Designing a minibinder against the ribonuclease VapC

A protein surface that mixes oily side chains with charged ones poses a chemical problem. Burying nonpolar groups is generally favourable, while taking water away from a charge is costly unless a suitable partner replaces it. This site on the bacterial ribonuclease VapC has both kinds of residue, spread over helices and loops, and the binder is a helical protein of 93 residues. Every structure and binding outcome here comes from computation, not experiment.

Target sequence: MAIYLVDTNVLLRFVARAHPLHQIVRTAVRKLRASGHKLRVTPQNFVEFWNVATRPVERNGFGLTTVEADRLLRLAERLFPLLPDSPVVYPQWRRLVVTFGVSGVQVHDARLVAAMISHGVTHILTFNTTDFVRYATEGIMAVDPATV

Starting binder: KKKRSAAGTPAEDAEDAQEGFQDLLNEDWDAGDRRIQLEFIVLSLIIEIRVAQYKLREAKADGSEAGKKEAVRLERLIAVARIMLARAREELQ

This is the structural model for those sequences.
Amino acid sequence: MAIYLVDTNVLLRFVARAHPLHQIVRTAVRKLRASGHKLRVTPQNFVEFWNVATRPVERNGFGLTTVEADRLLRLAERLFPLLPDSPVVYPQWRRLVVTFGVSGVQVHDARLVAAMISHGVTHILTFNTTDFVRYATEGIMAVDPATV
Amino acid sequence: KKKRSAAGTPAEDAEDAQEGFQDLLNEDWDAGDRRIQLEFIVLSLIIEIRVAQYKLREAKADGSEAGKKEAVRLERLIAVARIMLARAREELQ
């Protein structure tokens, strides 16, 4: 049994029925739960999820109103319980970005790793596994949903 | 079987929607609560319809033979999804 952080790109494909990766994600979630694993998200994942959910469809969002997005997020919280924020996340993030020389948009993945470390979470379910390879020395294992 | 023309009839759309809706109900939902499952289905179908409606407008504006074929496909997808959505809402009442 392990705890898997569900990356935002996986959350989005879990919800989006028409996406080519939807069934891969649904199958991965089903298999991990059947094996006794736990699936969790961070506040960062839900903030990013809300951004896409309320973004217009013509800009590759879900085109939801804030009322609809709130309903969807409440449902998602039941399926993927939240790992709460912790005061140690920021110091861990600061350490990670210095240690690994992280810059630009990659700082957001480093923040997820900081949250994982603070909660003793070692696995992340993500389509962007190459973005997490550097954190293997921190005990992080990135898992592609297609491999589950 | 199920190899129909891209443009479905109302009866074919209803049949496809019933199969699609049953498939959605048979998916493993960790919550174990049928009402939560149906609420998720409703929101997922709303998203699917809105995305398809936008893509349909683009396909019609394209005007090519490929755009015309895509428009027919999207019109059927929307028709089937609307029936599924109506069924999910009915089940929630």

Each round makes one mutation in the parent sequence, meaning the best binder so far.

Round 1 tests L43Q. Leu43, on the binder's second helix, rests against the target's Arg71 and Leu72. What does L43Q do to affinity for the target?

Prediction: It lowers it, and the parent stays. Gln43 keeps only the Leu72 contact, while binder Trp29 picks up target Phe14. A polar amide probably suits this spot less well than leucine, which can pack against both a leucine and the carbon stem of an arginine.

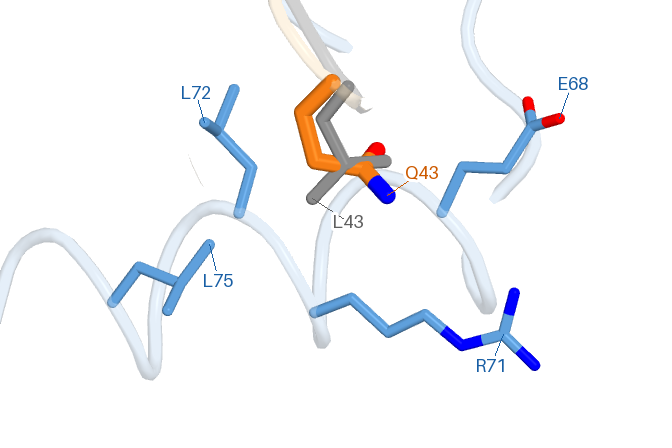
L43Q beside target Glu68, Arg71, Leu72 and Leu75, with the old side chain gray, the new one orange and target residues blue. The close-ups each come from a single predicted structure, whose polar contacts are dashed; the text follows the consensus of the predictions, so the two can differ.

Round 2 tests R50M. Arg50, on the same binder helix, forms a salt bridge with target Glu68 and a hydrogen bond to the backbone of target Gly63. Does R50M weaken or strengthen binding?

Prediction: It weakens it, so Arg50 stays. Met50 simply lies against Gly63, and binder Trp29 again meets target Phe14. In this parent, methionine apparently offers too little in exchange for the polar bonds.

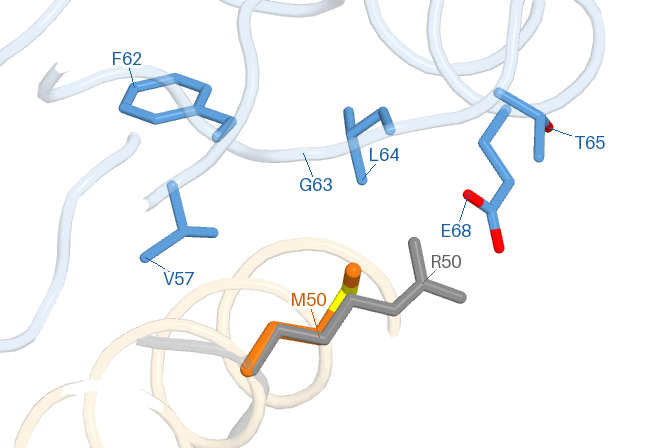
R50M among target Val57, Phe62, Gly63, Leu64 and Glu68.

Round 3 tests I47Y. Ile47, in the middle of the binder's second helix, nestles against Phe62 and Leu64 in a target loop. Is the I47Y variant better, worse or the same as the parent at binding?

Prediction: Worse, and it is dropped. Tyr47 keeps Phe62 but trades Leu64 for target Ala16. Target Phe14 now touches binder Trp29 instead of Phe40, and binder Leu43 reaches target Glu68. The ring may be too bulky to fit without disturbing its neighbours.

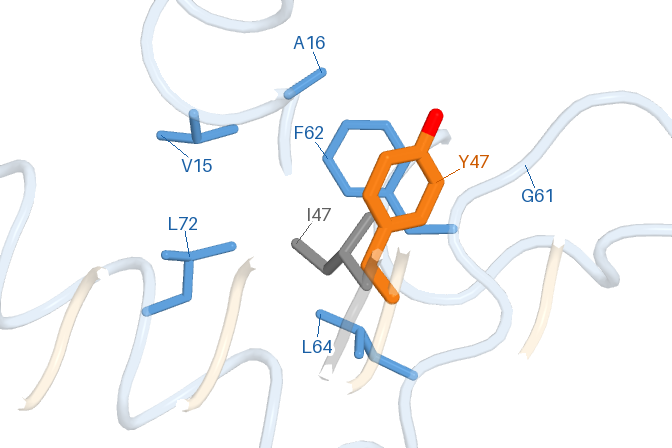
I47Y with target Val15, Ala16, Phe62, Leu64 and Leu72.

Round 4 tests G67A. Gly67, on the binder's third helix, has no lasting contact with the target. Does G67A represent an improvement in binding?

Prediction: No, binding is neither better nor worse, and the parent is kept. Ala67 also stays clear of the target. Binder Trp29 gains target Arg30 and Arg33, while binder Asp30 stops packing against Arg33. Alanine generally favours helices, but no benefit shows here.

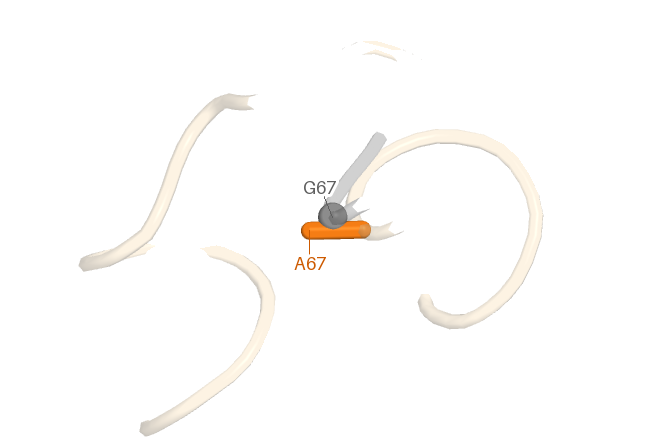
G67A, with no target residue near enough to draw.

Round 5 tests I47L, exchanging the binder isoleucine that touches target Phe62 and Leu64 for its isomer. Is complex formation favoured or disfavoured?

Prediction: Strongly disfavoured, so Ile47 remains. Leu47 touches target Val15, Ala16 and Phe62, and binder Ser44 loses its hydrogen bond to the Val15 backbone. Like tyrosine, leucine lets go of Leu64, which suggests that this position depends on isoleucine's shape as well as its oiliness.

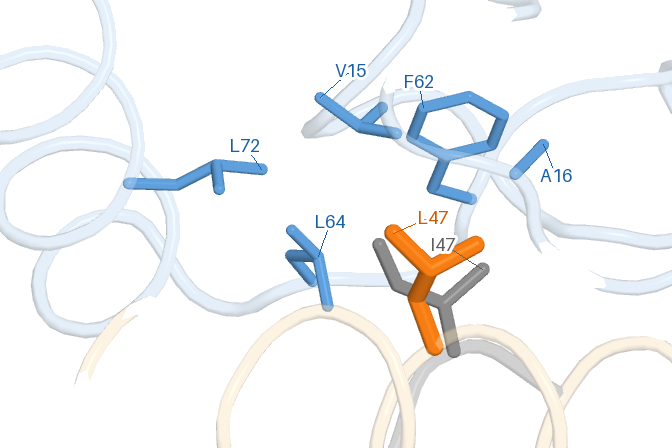
I47L with target Val15, Ala16, Phe62, Leu64 and Leu72.

Round 6 tests D28L. Asp28, in the loop between the binder's first two helices, lies against target Arg30. What does D28L do to affinity?

Prediction: It lowers it, and the parent stands. Leu28 finds no stable partner, and binder Asp30 loses its packing and salt bridge with target Arg33. An acidic side chain at position 28 may help hold the loop near these arginines.

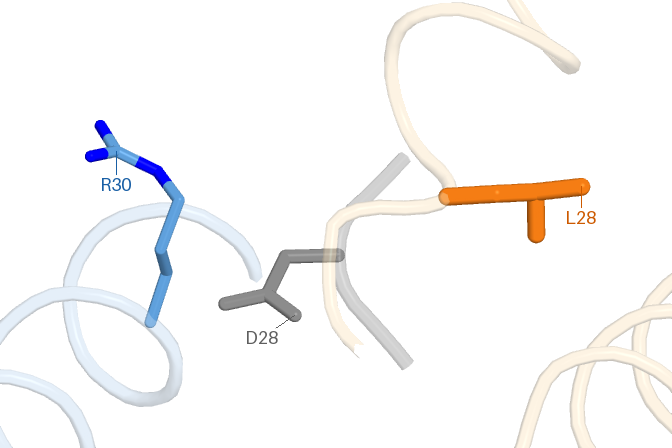
D28L next to target Arg30.

Round 7 tests L43E, putting a charge where the binder's leucine meets target Arg71 and Leu72. Does it weaken or strengthen binding?

Prediction: It weakens it, so Leu43 stays. Glu43 touches Arg71 without forming a salt bridge and loses Leu72. Together with L43Q, this points to a need for nonpolar packing, even beside a positive charge.

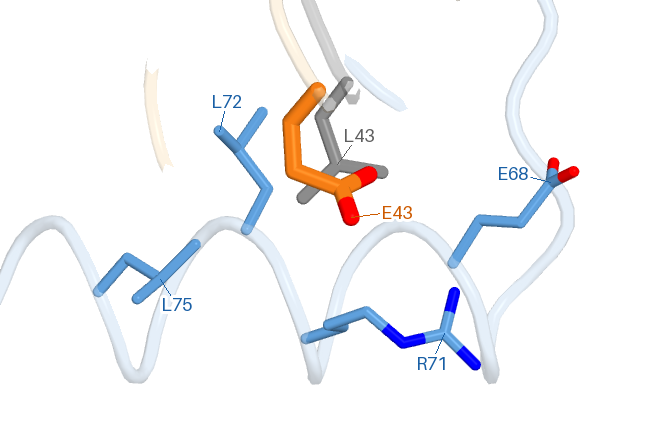
L43E beside target Glu68, Arg71, Leu72 and Leu75.

Round 8 tests D28E, lengthening the binder's loop aspartate that touches target Arg30. Does this variant bind better than the parent, worse, or the same?

Prediction: About the same, and Asp28 is retained. Glu28 preserves the Arg30 contact. Set beside D28L, this suggests that charge or polarity matters more here than length.

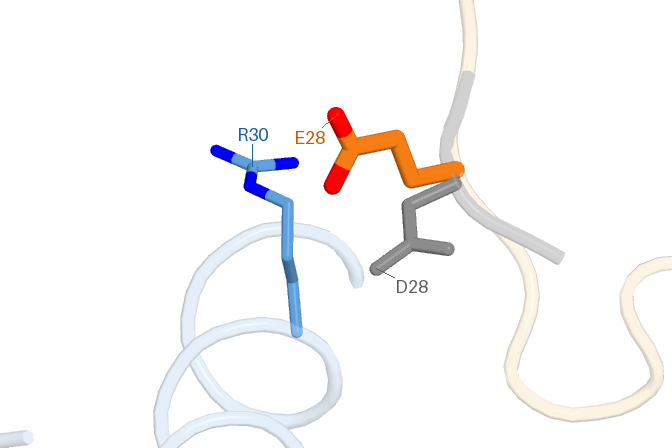
D28E next to target Arg30.

Round 9 tests I46N. Ile46, on the binder's second helix, only grazes target Leu64 and Glu68. Is I46N an improvement in binding?

Prediction: No, it is a regression and is discarded. Asn46 makes no lasting target contact. So small a change in contacts hardly explains the result, though asparagine's low helix propensity may contribute.

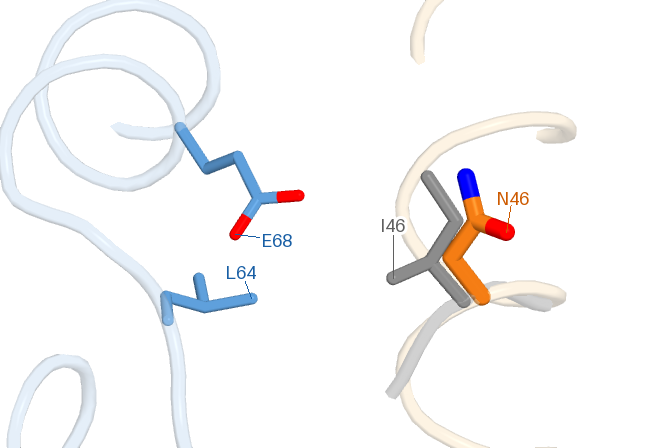
I46N near target Leu64 and Glu68.

Round 10 tests I36V. Ile36, early in the binder's second helix, leans on target Arg78. Does I36V favour or disfavour complex formation?

Prediction: Neither, and the parent is unchanged. Val36 still reaches Arg78, which gains a salt bridge with binder Asp33. The smaller branched side chain appears sufficient.

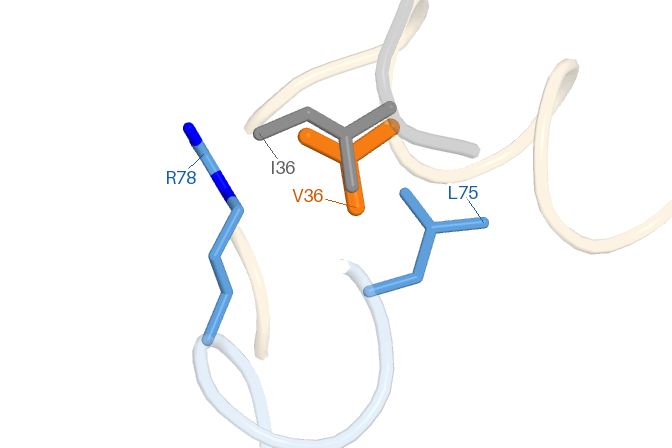
I36V with target Leu75 and Arg78.

Round 11 tests M84Y. Met84, on the binder's third helix, brushes target Arg17. What does M84Y do to affinity?

Prediction: Nothing meaningful, so Met84 stays. Tyr84 touches Arg17 just as lightly, and probably sits too far out to stack usefully against it.

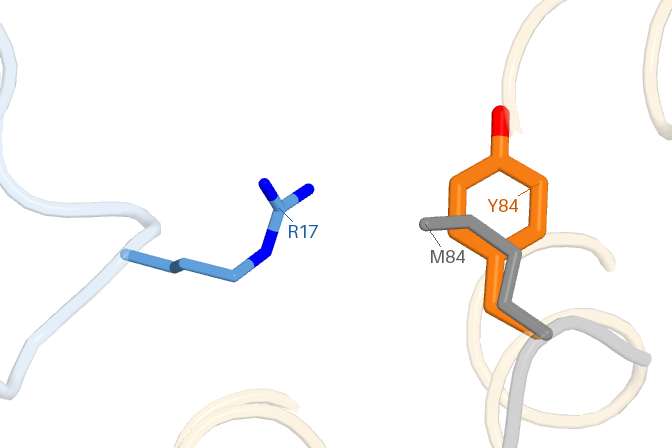
M84Y near target Arg17.

Round 12 tests D30F. Asp30, in the binder's loop, lies against target Arg33 and forms a salt bridge with it. Does D30F weaken or strengthen binding?

Prediction: It strengthens it, and this variant becomes the parent sequence. Phe30 leaves Arg33 for target Leu79, while binder Trp29 gains target Phe14, Val29 and Arg30. Binder Glu39 loses target Leu75, and binder Ser44 loses its hydrogen bond to target Val15. The loop seems to resettle with its aromatic rings on nonpolar surface, which would repay the lost polar bonds.

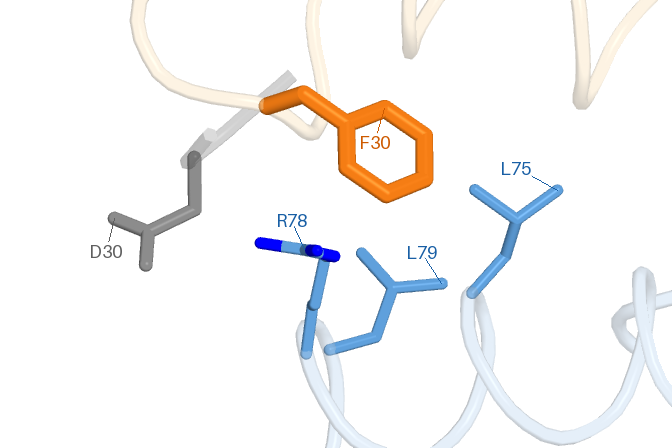
D30F with target Leu75, Arg78 and Leu79, the old binder superimposed on the new pose.

Round 13 tests R50L. In the new parent, binder Arg50 still bonds to the target's Glu68 and Gly63 backbone. Is the R50L variant better, worse or the same at binding?

Prediction: About the same, and Arg50 is kept. Leu50 only skims target Val57, Phe62, Gly63 and Leu64, so the polar bonds appear dispensable here. The contacts do not explain why methionine fares worse, and the two mutations are made in different parents.

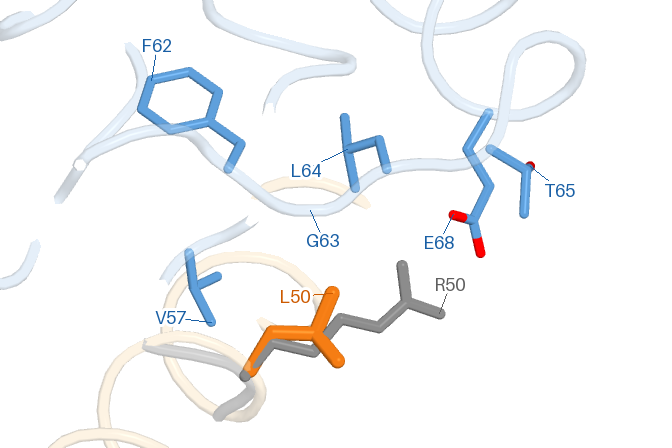
R50L among target Val57, Phe62, Gly63, Leu64 and Glu68.

Round 14 tests V80R. Val80, on the binder's third helix, has no regular partner on the target. Does V80R improve binding?

Prediction: No, binding holds level and the parent stays. Arg80 finds no partner either, probably because it lies too far from the interface.

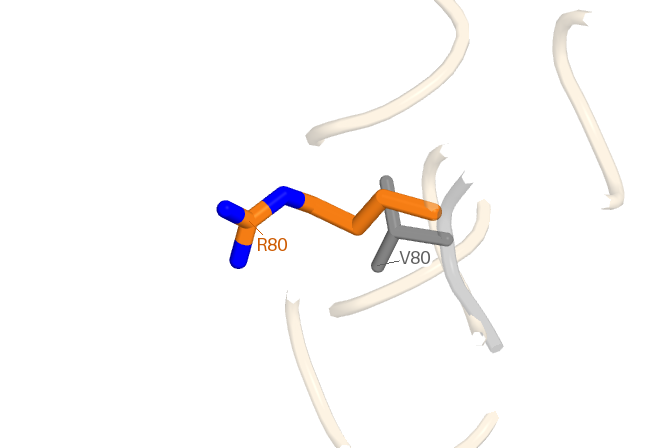
V80R, with no target residue close enough to show.

Round 15 tests S44L. Ser44, on the binder's second helix, touches target Arg17 in this parent. Is complex formation favoured or disfavoured by S44L?

Prediction: Favoured, and S44L joins D30F in the parent sequence. Leu44 settles against target Val15. Binder Asp23 gains a salt bridge and a backbone hydrogen bond with target Arg26, and binder Asp28 a backbone hydrogen bond with target Arg33. Meanwhile binder Trp29 loses target Val29 and Arg30, and binder Phe40 loses Val15. With serine's hydrogen bond already gone, leucine plausibly adds nonpolar burial at little cost.

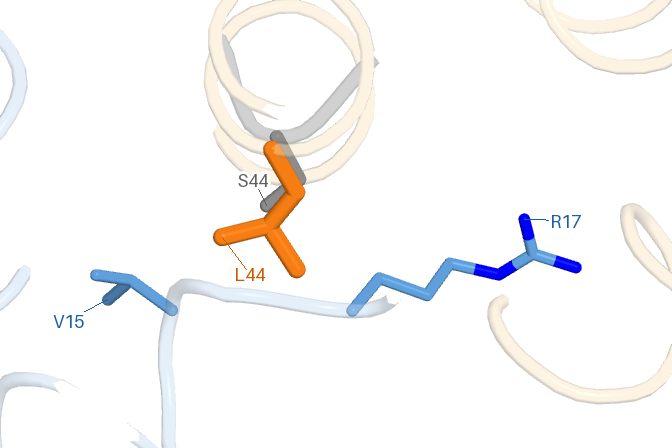
S44L with target Val15 and Arg17.

Round 16 tests D33Q. Asp33, in the binder's loop, makes only glancing contact with target Arg78. What does D33Q do to affinity?

Prediction: Affinity holds steady, and Asp33 stays. Gln33 forms a hydrogen bond to Arg78, while binder Ile36 loses target Leu75. The changes may cancel, or the new bond may be worth little more than one to water.

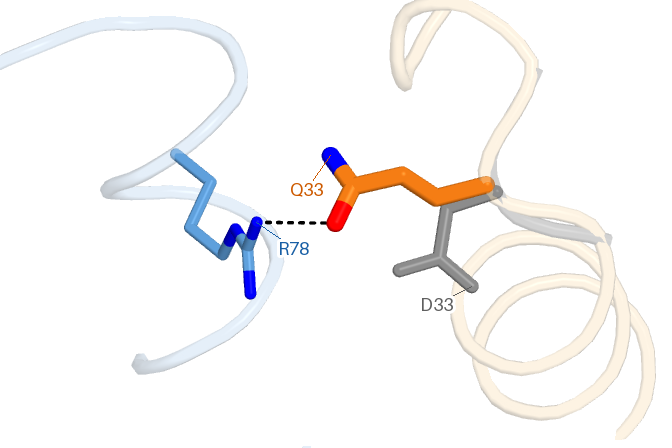
D33Q beside target Arg78.

Round 17 tests Y54K. Tyr54, late in the binder's second helix, covers Val57 and Glu58 in a target loop. Does Y54K weaken or strengthen binding?

Prediction: Neither, so Tyr54 remains. Lys54 keeps both contacts and adds a hydrogen bond to target Asn60. Its long carbon chain seems able to stand in for the ring.

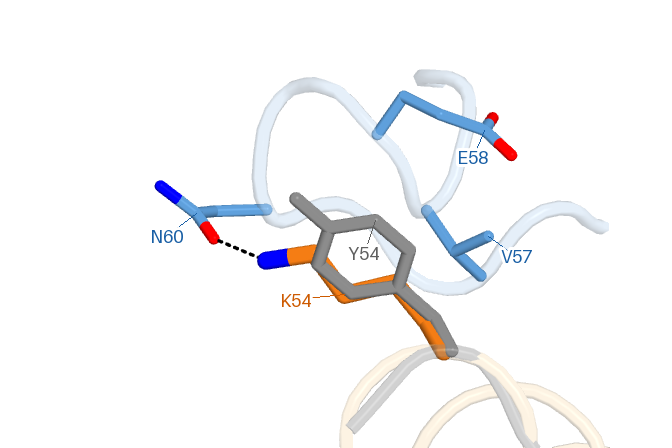
Y54K with target Val57, Glu58 and Asn60.

Round 18 tests E27A. Glu27, in the binder's loop, rests on target Arg26 and forms salt bridges with it and target Arg30. Is the E27A variant better, worse or the same at binding?

Prediction: About the same, and the parent is kept. Ala27 scarcely reaches Arg26, binder Asp28 loses its backbone bond with target Arg33, and binder Phe40 regains target Val15. These salt bridges may only just repay the cost of removing water from their charges.

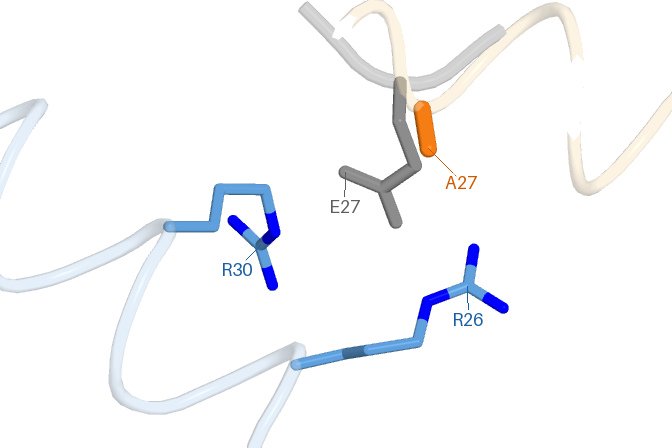
E27A near target Arg26 and Arg30.

The best design overall carries D30F and S44L. It is predicted to bind far better than the starting binder, and its interface is modelled with confidence.

Final binder: KKKRSAAGTPAEDAEDAQEGFQDLLNEDWFAGDRRIQLEFIVLLLIIEIRVAQYKLREAKADGSEAGKKEAVRLERLIAVARIMLARAREELQ

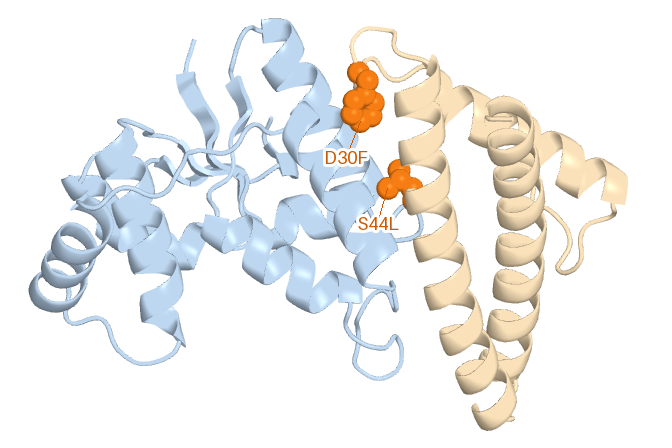
The whole final complex, with the target pale blue, the binder pale orange and the side chains changed by D30F and S44L as orange spheres.

The predictions favour a binder with a nonpolar stripe along its second helix. Leu43 lies on target Arg71 and Leu72, Leu44 on target Val15, and Ile47 on target Val15, Phe62 and Leu64. Binder Phe40, never itself mutated, extends the stripe over target Phe14, Leu72 and Leu75. In the binder's loop, they favour phenylalanine at position 30, which ends up on target Leu75, Arg78 and Leu79 alongside binder Trp29, and an acidic residue at position 28 near the target's arginines.

The changes to avoid, by these predictions, are polar side chains at binder positions 43 and 46, leucine at 28, methionine at 50 (tested only in the starting binder), and tyrosine or especially leucine at 47. Positions 27, 33, 36 and 54 tolerate the substitutions tried, as does the third helix. Extra surface hydrogen bonds and salt bridges do not reliably help, and both predicted gains come from placing a nonpolar side chain beside a nonpolar patch of the target.